The target was the PAN domain of the uncharacterized Caenorhabditis elegans protein F52C9.5.

Target sequence: CPRGKQSTFLRTEGFELFSHDDQELVVGDVAECAKACIENKINGVALKCKSFDFLSSTSTCAFTSEAAVPVGNGQLKQREDASYHEKIC

Starting antibody Fv, numbered sequentially along each chain: VH: QVELVQSGAEVKKPGESLKISCKGSGYNLYYYAIGWVRQAPGKGLEWMGIIILYNSDIRYSPSFQGQVTISADKSISTAYLQWSSLKASDTAMYYCATLKLSHMVYVYWGQGTLVTVSS VL: DIALTQPASVSGSPGQSITISCTGTSSDIGKYDFLSWYQQHPGKAPKLMIYDVSYRPSGVSNRFSGSKSGNTASLTISGLQAEDEADYYCSSGNISDGDYVFGGGTKLTVL

Computed backbone of the complex, before any changes:
């Protein structure tokens, strides 16, 4: 994001980004996932985070440096317990 | 990277209790569930159960429900598998592994703990 | 009730390609894209080779590939090498649904 602008997220229910090298975090609240993605650090490990999936059945987030088409090259895949969160300015 | 180091091999008699451990280092184990997998001599892998360290949620395979106890001590990043009364059929290699819940995949594996139960 | 069936053994010569199958007893393979393959050498812990049907984790040779057709998944090893001799296990399911299992394993012999 440009300097002086806060990141936020666009949420797509029932989908995950089809990505397989994501960092994963077990959380108490989805807001923890948003914070980690905004900071580009997942528990101390750097990642240029463009999106994350939240999986309600296990309270986990999967972070990635990819984003769904058309912003990036990723494909969304239906998954009932998931929500896809894309970082936007 | 996560490293999982398991407690050493055990030789026990039927009826004895046992608690084996799986200590994680590297990243915070809250990233993953810790699963236990059994492999009897010359046999395949069997899923036993998992513990999600964040909330202490425990899930057992139906085959192992009531047969073992899974627990953890979050302060020392250690998961446990324990028996109150061992049987000869418990003779096996026991692995702990990190389960990435987003894809149901075991990523990092401990070296295994051989448990031998004989008279 | 889910189960994954693998052949007990397969064999091949160095440089050849081989395929190990993993067939569900229901629509387990088709129900979940959660399908993984593990390699285990004697006396060693299993090592993740493929997850989500076809994806290689970092550090796994591109000689290993995975695919799925209907209720059968396949692990293909091209350019077979002596160190590929090991046991191979598939797994599938979702613990949240109570449907998680390993296949019975396949011993690969390199002749």
């Amino acid at each position: 994001c440009p300097r002086g602008k806060q990141s936020t997220f666009l949420r797509t229910e029932g989908f995950e980004l089809f990505s397989h090298d994501d960092q994963e975090l077990v959380v108490g609240d989805v807001a923890e996932c948003a914070k980690a993605c905004i900071e580009n650090k997942i528990n101390g490990v750097a990642l240029k985070c463009k999106s994350f999936d939240f999986l309600s059945s296990t309270s986990t987030c999967a972070f990635t440096s990819e984003a769904a088409v058309p912003v990036g090259n990723g494909q969304l895949k239906q998954r009932e317990d998931a929500s896809y969160h894309e970082k936007i300015c | 990277q996560v490293e999982l180091v398991q407690s050493g091999a055990e030789v026990k008699k039927p009826g004895e209790s046992l608690k084996i451990s799986c200590k994680g280092s590297g990243y915070n184990l809250y990233y993953y569930a810790i699963g236990w997998v059994r492999q009897a001599p010359g046999k395949g892998l069997e899923w036993m159960g998992i513990i999600i360290l964040y909330n202490s949620d425990i899930r057992y395979s139906p085959s192992f429900q009531g047969q073992v106890t899974i627990s953890a001590d979050k302060s020392i990043s250690t998961a446990y598998l324990q028996w109150s009364s061992l049987k000869a059929s418990d003779t096996a290699m026991y692995y702990c592994a990190t389960l990435k819940l987003s894809h149901m995949v075991y990523v990092y594996w401990g070296q295994g703990t051989l448990v031998t139960v004989s008279s | 009730d889910i189960a994954l069936t693998q052949p007990a053994s397969v064999s091949g010569s160095p440089g050849q390609s081989i395929t190990i199958s993993c067939t569900g007893t229901s629509s387990d393979i088709g129900k979940y894209d959660f399908l993984s393959w593990y390699q285990q050498h004697p006396g060693k812990a299993p090592k993740l080779m493929i997850y989500d049907v076809s994806y290689r984790p970092s550090g796994v040779s591109n000689r290993f590939s995975g695919s799925k057709s209907g209720n059968t998944a396949s692990l293909t090893i091209s350019g077979l090498q002596a160190e590929d001799e090991a046991d191979y296990y598939c797994s599938s399911g979702n613990i949240s649904d109570g449907d998680y299992v390993f296949g019975g394993g396949t011993k690969l012999t390199v002749l």

All structures and binding outcomes here were predicted by computer, not measured.

The first round changed light aspartate 33 to glutamate and light serine 96 to isoleucine. The mutant was expected to bind much as the starting design did, and was not kept. Light Asp33 had rested against target Lys77, and light Ser96 had grazed target Ser57 and Thr58. Neither new residue held a contact and the pose shifted, so the old contacts probably mattered little.

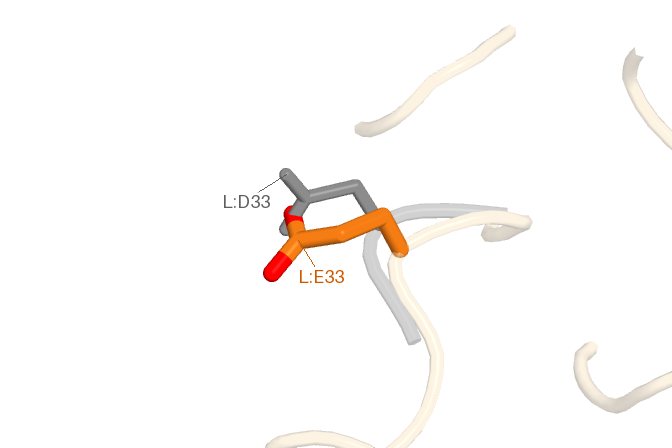
Light aspartate 33 to glutamate, with the old binder laid onto the new pose, the old side chain gray and the new orange; target residues, otherwise blue, are too distant to draw. Only one of the repeated predictions is pictured each time, with dashes for its possible hydrogen bonds; the discussion ignores those that don't recur across predictions.

The second round changed heavy asparagine 28 to aspartate and heavy serine 102 to lysine. According to the prediction, this variant bound far better, and it became the running best. Heavy Asp28 lost a glancing contact with target Asn43. In CDR-H3, Ser102 had made backbone hydrogen bonds to target Glu24 and Arg79. Lysine kept these and reached further across the target, forming salt bridges with Asp22 and Asp53, bonding to the Leu17 backbone and lying against Leu55. Pairing its amine with those acids probably drove the gain, though neither replacement was tested alone.

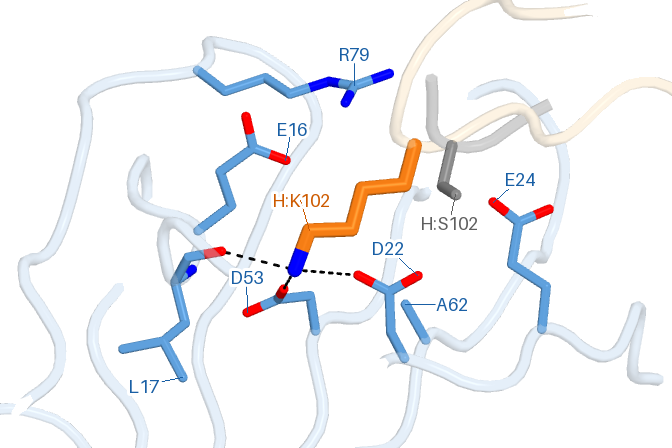
Heavy serine 102 to lysine, with target Leu17, Asp22, Glu24, Asp53 and Arg79.

The third round changed heavy tyrosine 54 to lysine and heavy asparagine 55 to lysine, both in CDR-H2. For predicted binding, the pair was slightly beneficial and was carried forward. Heavy Tyr54 had contacted target Val27 and Gly28, whereas lysine lay along Val26 and Val27 and formed a salt bridge with the target's helical Glu32. Heavy position 55, previously unengaged, now met target Val26. Lysine plausibly suited this patch by offering both a nonpolar stem and a charged tip.

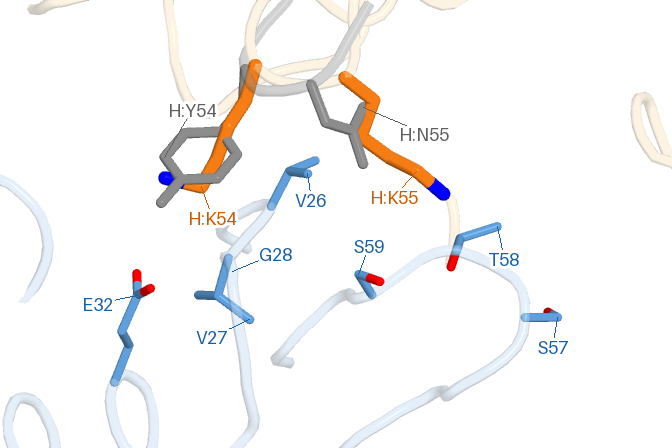
Heavy tyrosine 54 and asparagine 55 to lysines, with target Val26, Val27, Gly28 and Glu32.

The fourth round returned heavy lysine 55 to asparagine and heavy lysine 102 to serine. This made the modelled binder inferior to the running best, so both lysines stayed. Heavy Asn55 only brushed the target. Heavy Ser102 hydrogen-bonded to target Asp22 and Glu24 but lost Asp53 and Leu17, suggesting that a short hydroxyl could not stand in for the amine.

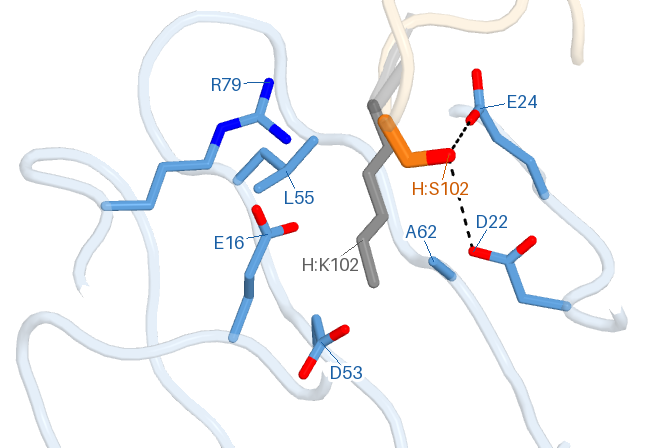
Heavy lysine 102 to serine, with target Asp22, Glu24 and Asp53.

The fifth round changed heavy tyrosine 32 to glutamine and light leucine 35 to valine. Next to the running best, this variant was predicted to bind better, and it took over. In CDR-H1, Tyr32 had hydrogen-bonded to target Asn43 in a loop; glutamine bonded instead to the backbone of Glu24, on the target strand already held by CDR-H3. Light position 35 made no lasting contact either way. A firmer hold on that strand was a plausible cause, although an indirect effect of the valine remained possible.

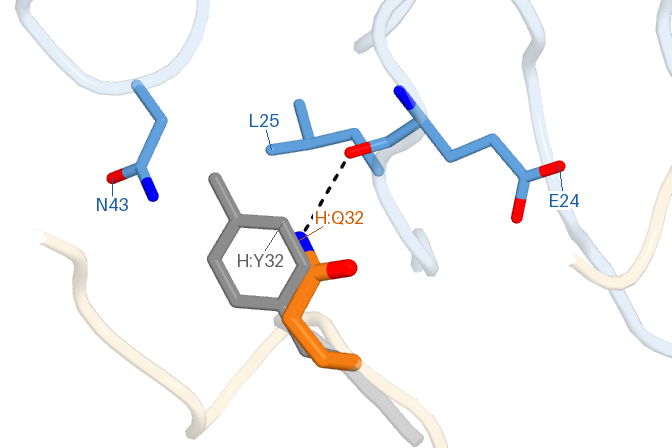
Heavy tyrosine 32 to glutamine, with target Glu24, Leu25 and Asn43.

The sixth round changed heavy isoleucine 52 to phenylalanine and heavy histidine 103 to asparagine. With these introduced, binding was expected to stay about the same, and neither was kept. Phenylalanine covered target Val26 and Thr58 just as isoleucine had. Asparagine only skimmed target Ser19 and His20, which histidine had engaged, hinting that this contact was dispensable.

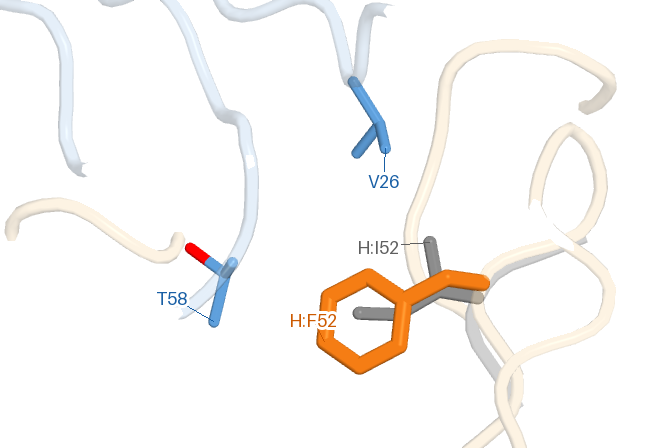
Heavy isoleucine 52 to phenylalanine, with target Val26 and Thr58.

The seventh round changed heavy lysine 100 to asparagine and light tyrosine 51 to glutamine. The mutant was predicted to bind much like the running best, which stood. Heavy Asn100 largely withdrew from target Glu24, and light Gln51, in the framework, lost tyrosine's packing and hydrogen bond with target His20. Heavy Lys100 had no salt bridge in the running best, which may explain why its charge could go.

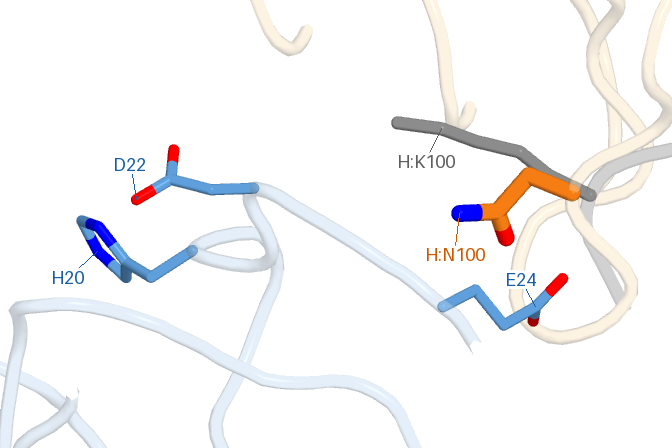
Heavy lysine 100 to asparagine, with target His20, Asp22 and Glu24.

The eighth round changed light phenylalanine 34 to tyrosine and light tyrosine 55 to asparagine. By the prediction, the variant bound about as well as the running best, and it was set aside. In CDR-L1, Tyr34 hydrogen-bonded to target Arg79 where phenylalanine had packed. In CDR-L2, position 55 traded target His20 for Phe18. Both looked like even exchanges.

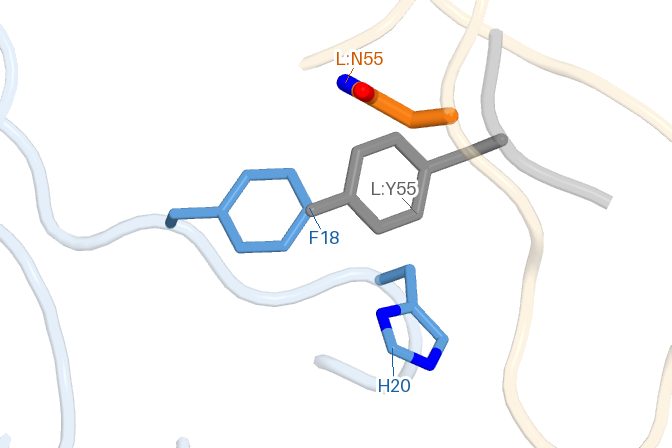
Light tyrosine 55 to asparagine, with target Phe18 and His20.

The ninth round changed heavy lysine 55 to leucine and heavy lysine 102 to arginine. For computed binding, the pair was detrimental and was dropped. Leucine still touched target Val26 but lost the hydrogen bond to Ser59. Arginine kept the salt bridges to target Asp22 and Asp53 and added Glu16, so its own contacts did not explain the decline. Neighbouring heavy Leu101 left target Thr60, perhaps because the bulkier group shifted the loop.

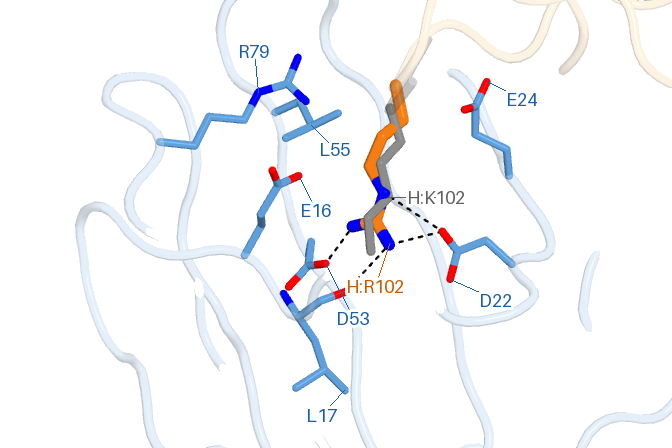
Heavy lysine 102 to arginine, with target Glu16, Asp22 and Asp53.

The tenth round changed heavy lysine 54 to arginine and heavy lysine 55 to leucine. These left the modelled binder on par with the running best and were not adopted. Arginine preserved the packing and the salt bridge to target Glu32, adding a bond to the Val26 backbone. Leucine again lost target Ser59, here without evident cost, which pointed to heavy Arg102 as the previous round's likelier liability.

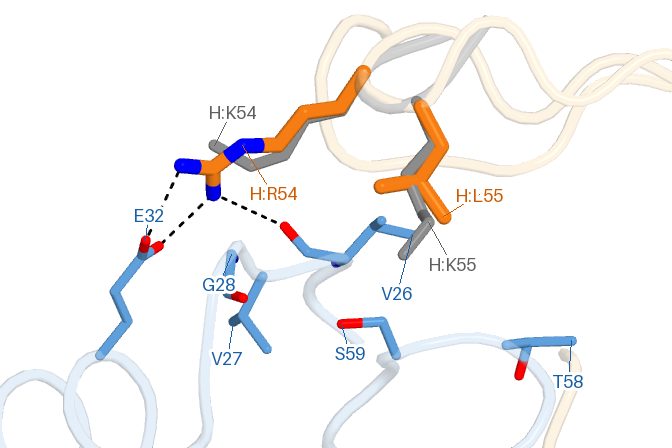
Heavy lysine 54 to arginine and lysine 55 to leucine, with target Val26, Glu32 and Ser59.

The eleventh round changed heavy tyrosine 27 to histidine and heavy lysine 102 to arginine. Beside the running best, this variant was predicted to bind worse, and it was discarded. Histidine reached target Val45 from a previously idle CDR-H1 position. Arginine again paired with the target's acids but also approached its Arg79. Repulsion may have contributed here, though a poorer fit of the broad guanidinium would better cover both arginine rounds.

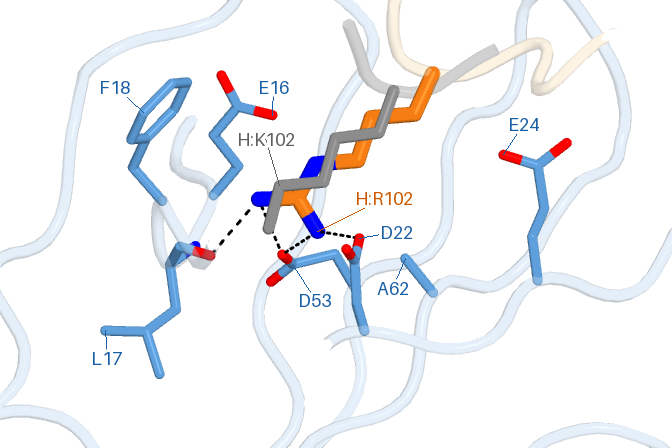
Heavy lysine 102 to arginine, with target Glu16, Leu17, Asp22 and Asp53.

The twelfth round changed heavy isoleucine 52 to tyrosine and light tyrosine 51 to histidine. With both in place, predicted binding hardly moved, and the running best remained. Heavy Tyr52 lay on the same target Val26 and Thr58, again suggesting room for a ring but no reward. Light His51 kept only a faint touch on target His20.

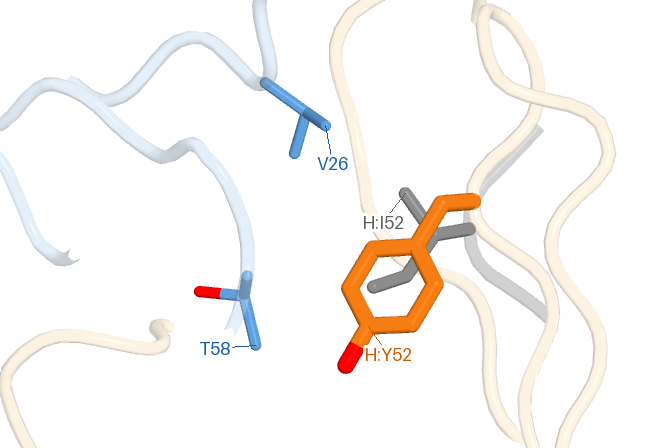
Heavy isoleucine 52 to tyrosine, with target Val26 and Thr58.

The thirteenth round changed heavy lysine 102 to valine and light tyrosine 55 to glutamine. The mutant was expected to bind far less avidly than the running best and was rejected. Light Gln55 retained target His20 and added Phe18. Valine kept the backbone bonds to target Glu24 and Arg79 but lost the salt bridges. Leaving target Asp22 and Asp53 without their positive partner was the likely cause.

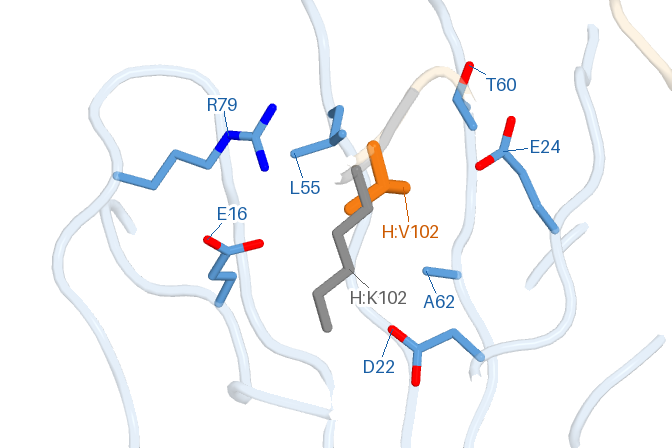
Heavy lysine 102 to valine, with target Asp22, Glu24, Leu55 and Arg79.

The fourteenth round changed light tyrosine 51 to serine and light tyrosine 55 to threonine. According to the prediction, binding was essentially unchanged, and neither replacement was retained. Both rings had leaned on target His20; serine scarcely reached it, while threonine packed and hydrogen-bonded there. This site apparently did not need aromatic partners.

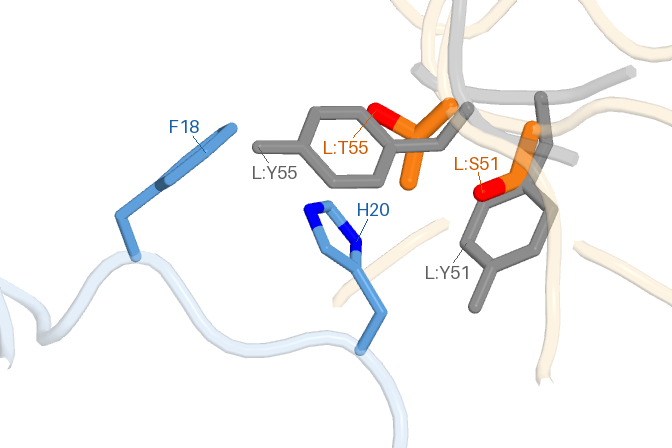
Light tyrosine 51 to serine and tyrosine 55 to threonine, with target Phe18 and His20.

The best design overall came from the fifth round and was predicted to bind far better than the start, with a confidently modelled interface. It carried heavy Asp28, Gln32, Lys54, Lys55 and Lys102, and light Val35.

Final design: VH: QVELVQSGAEVKKPGESLKISCKGSGYDLYYQAIGWVRQAPGKGLEWMGIIILKKSDIRYSPSFQGQVTISADKSISTAYLQWSSLKASDTAMYYCATLKLKHMVYVYWGQGTLVTVSS VL: DIALTQPASVSGSPGQSITISCTGTSSDIGKYDFVSWYQQHPGKAPKLMIYDVSYRPSGVSNRFSGSKSGNTASLTISGLQAEDEADYYCSSGNISDGDYVFGGGTKLTVL

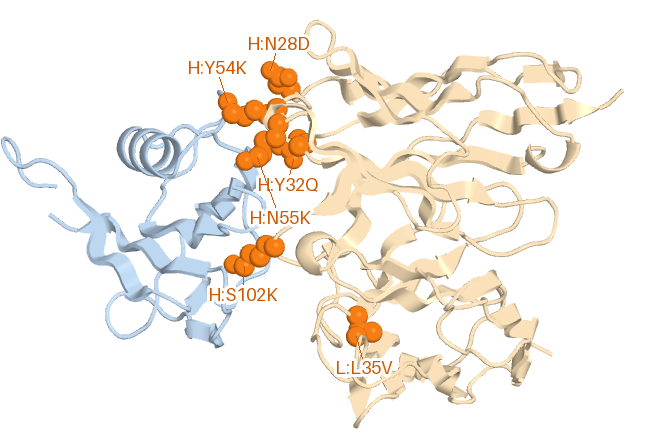
The final complex, with the target pale blue, the binder pale orange and side chains that differ from the start as orange spheres.

Above all, the predictions favored lysine at heavy 102, reaching target Asp22 and Asp53 while the CDR-H3 backbone held Glu24 and Arg79. More tentatively, since replacements came in pairs, they favored glutamine at heavy 32 for the target's Glu24 backbone, a long positive side chain at heavy 54 for its Glu32, and nonpolar surface at heavy 52 and 55 for its Val26. The light-chain positions facing target His20 tolerated smaller polar residues, and rings at heavy 52 brought no evident gain. What they disfavored was a short, nonpolar or bulkier residue at heavy 102, even arginine with its charge intact.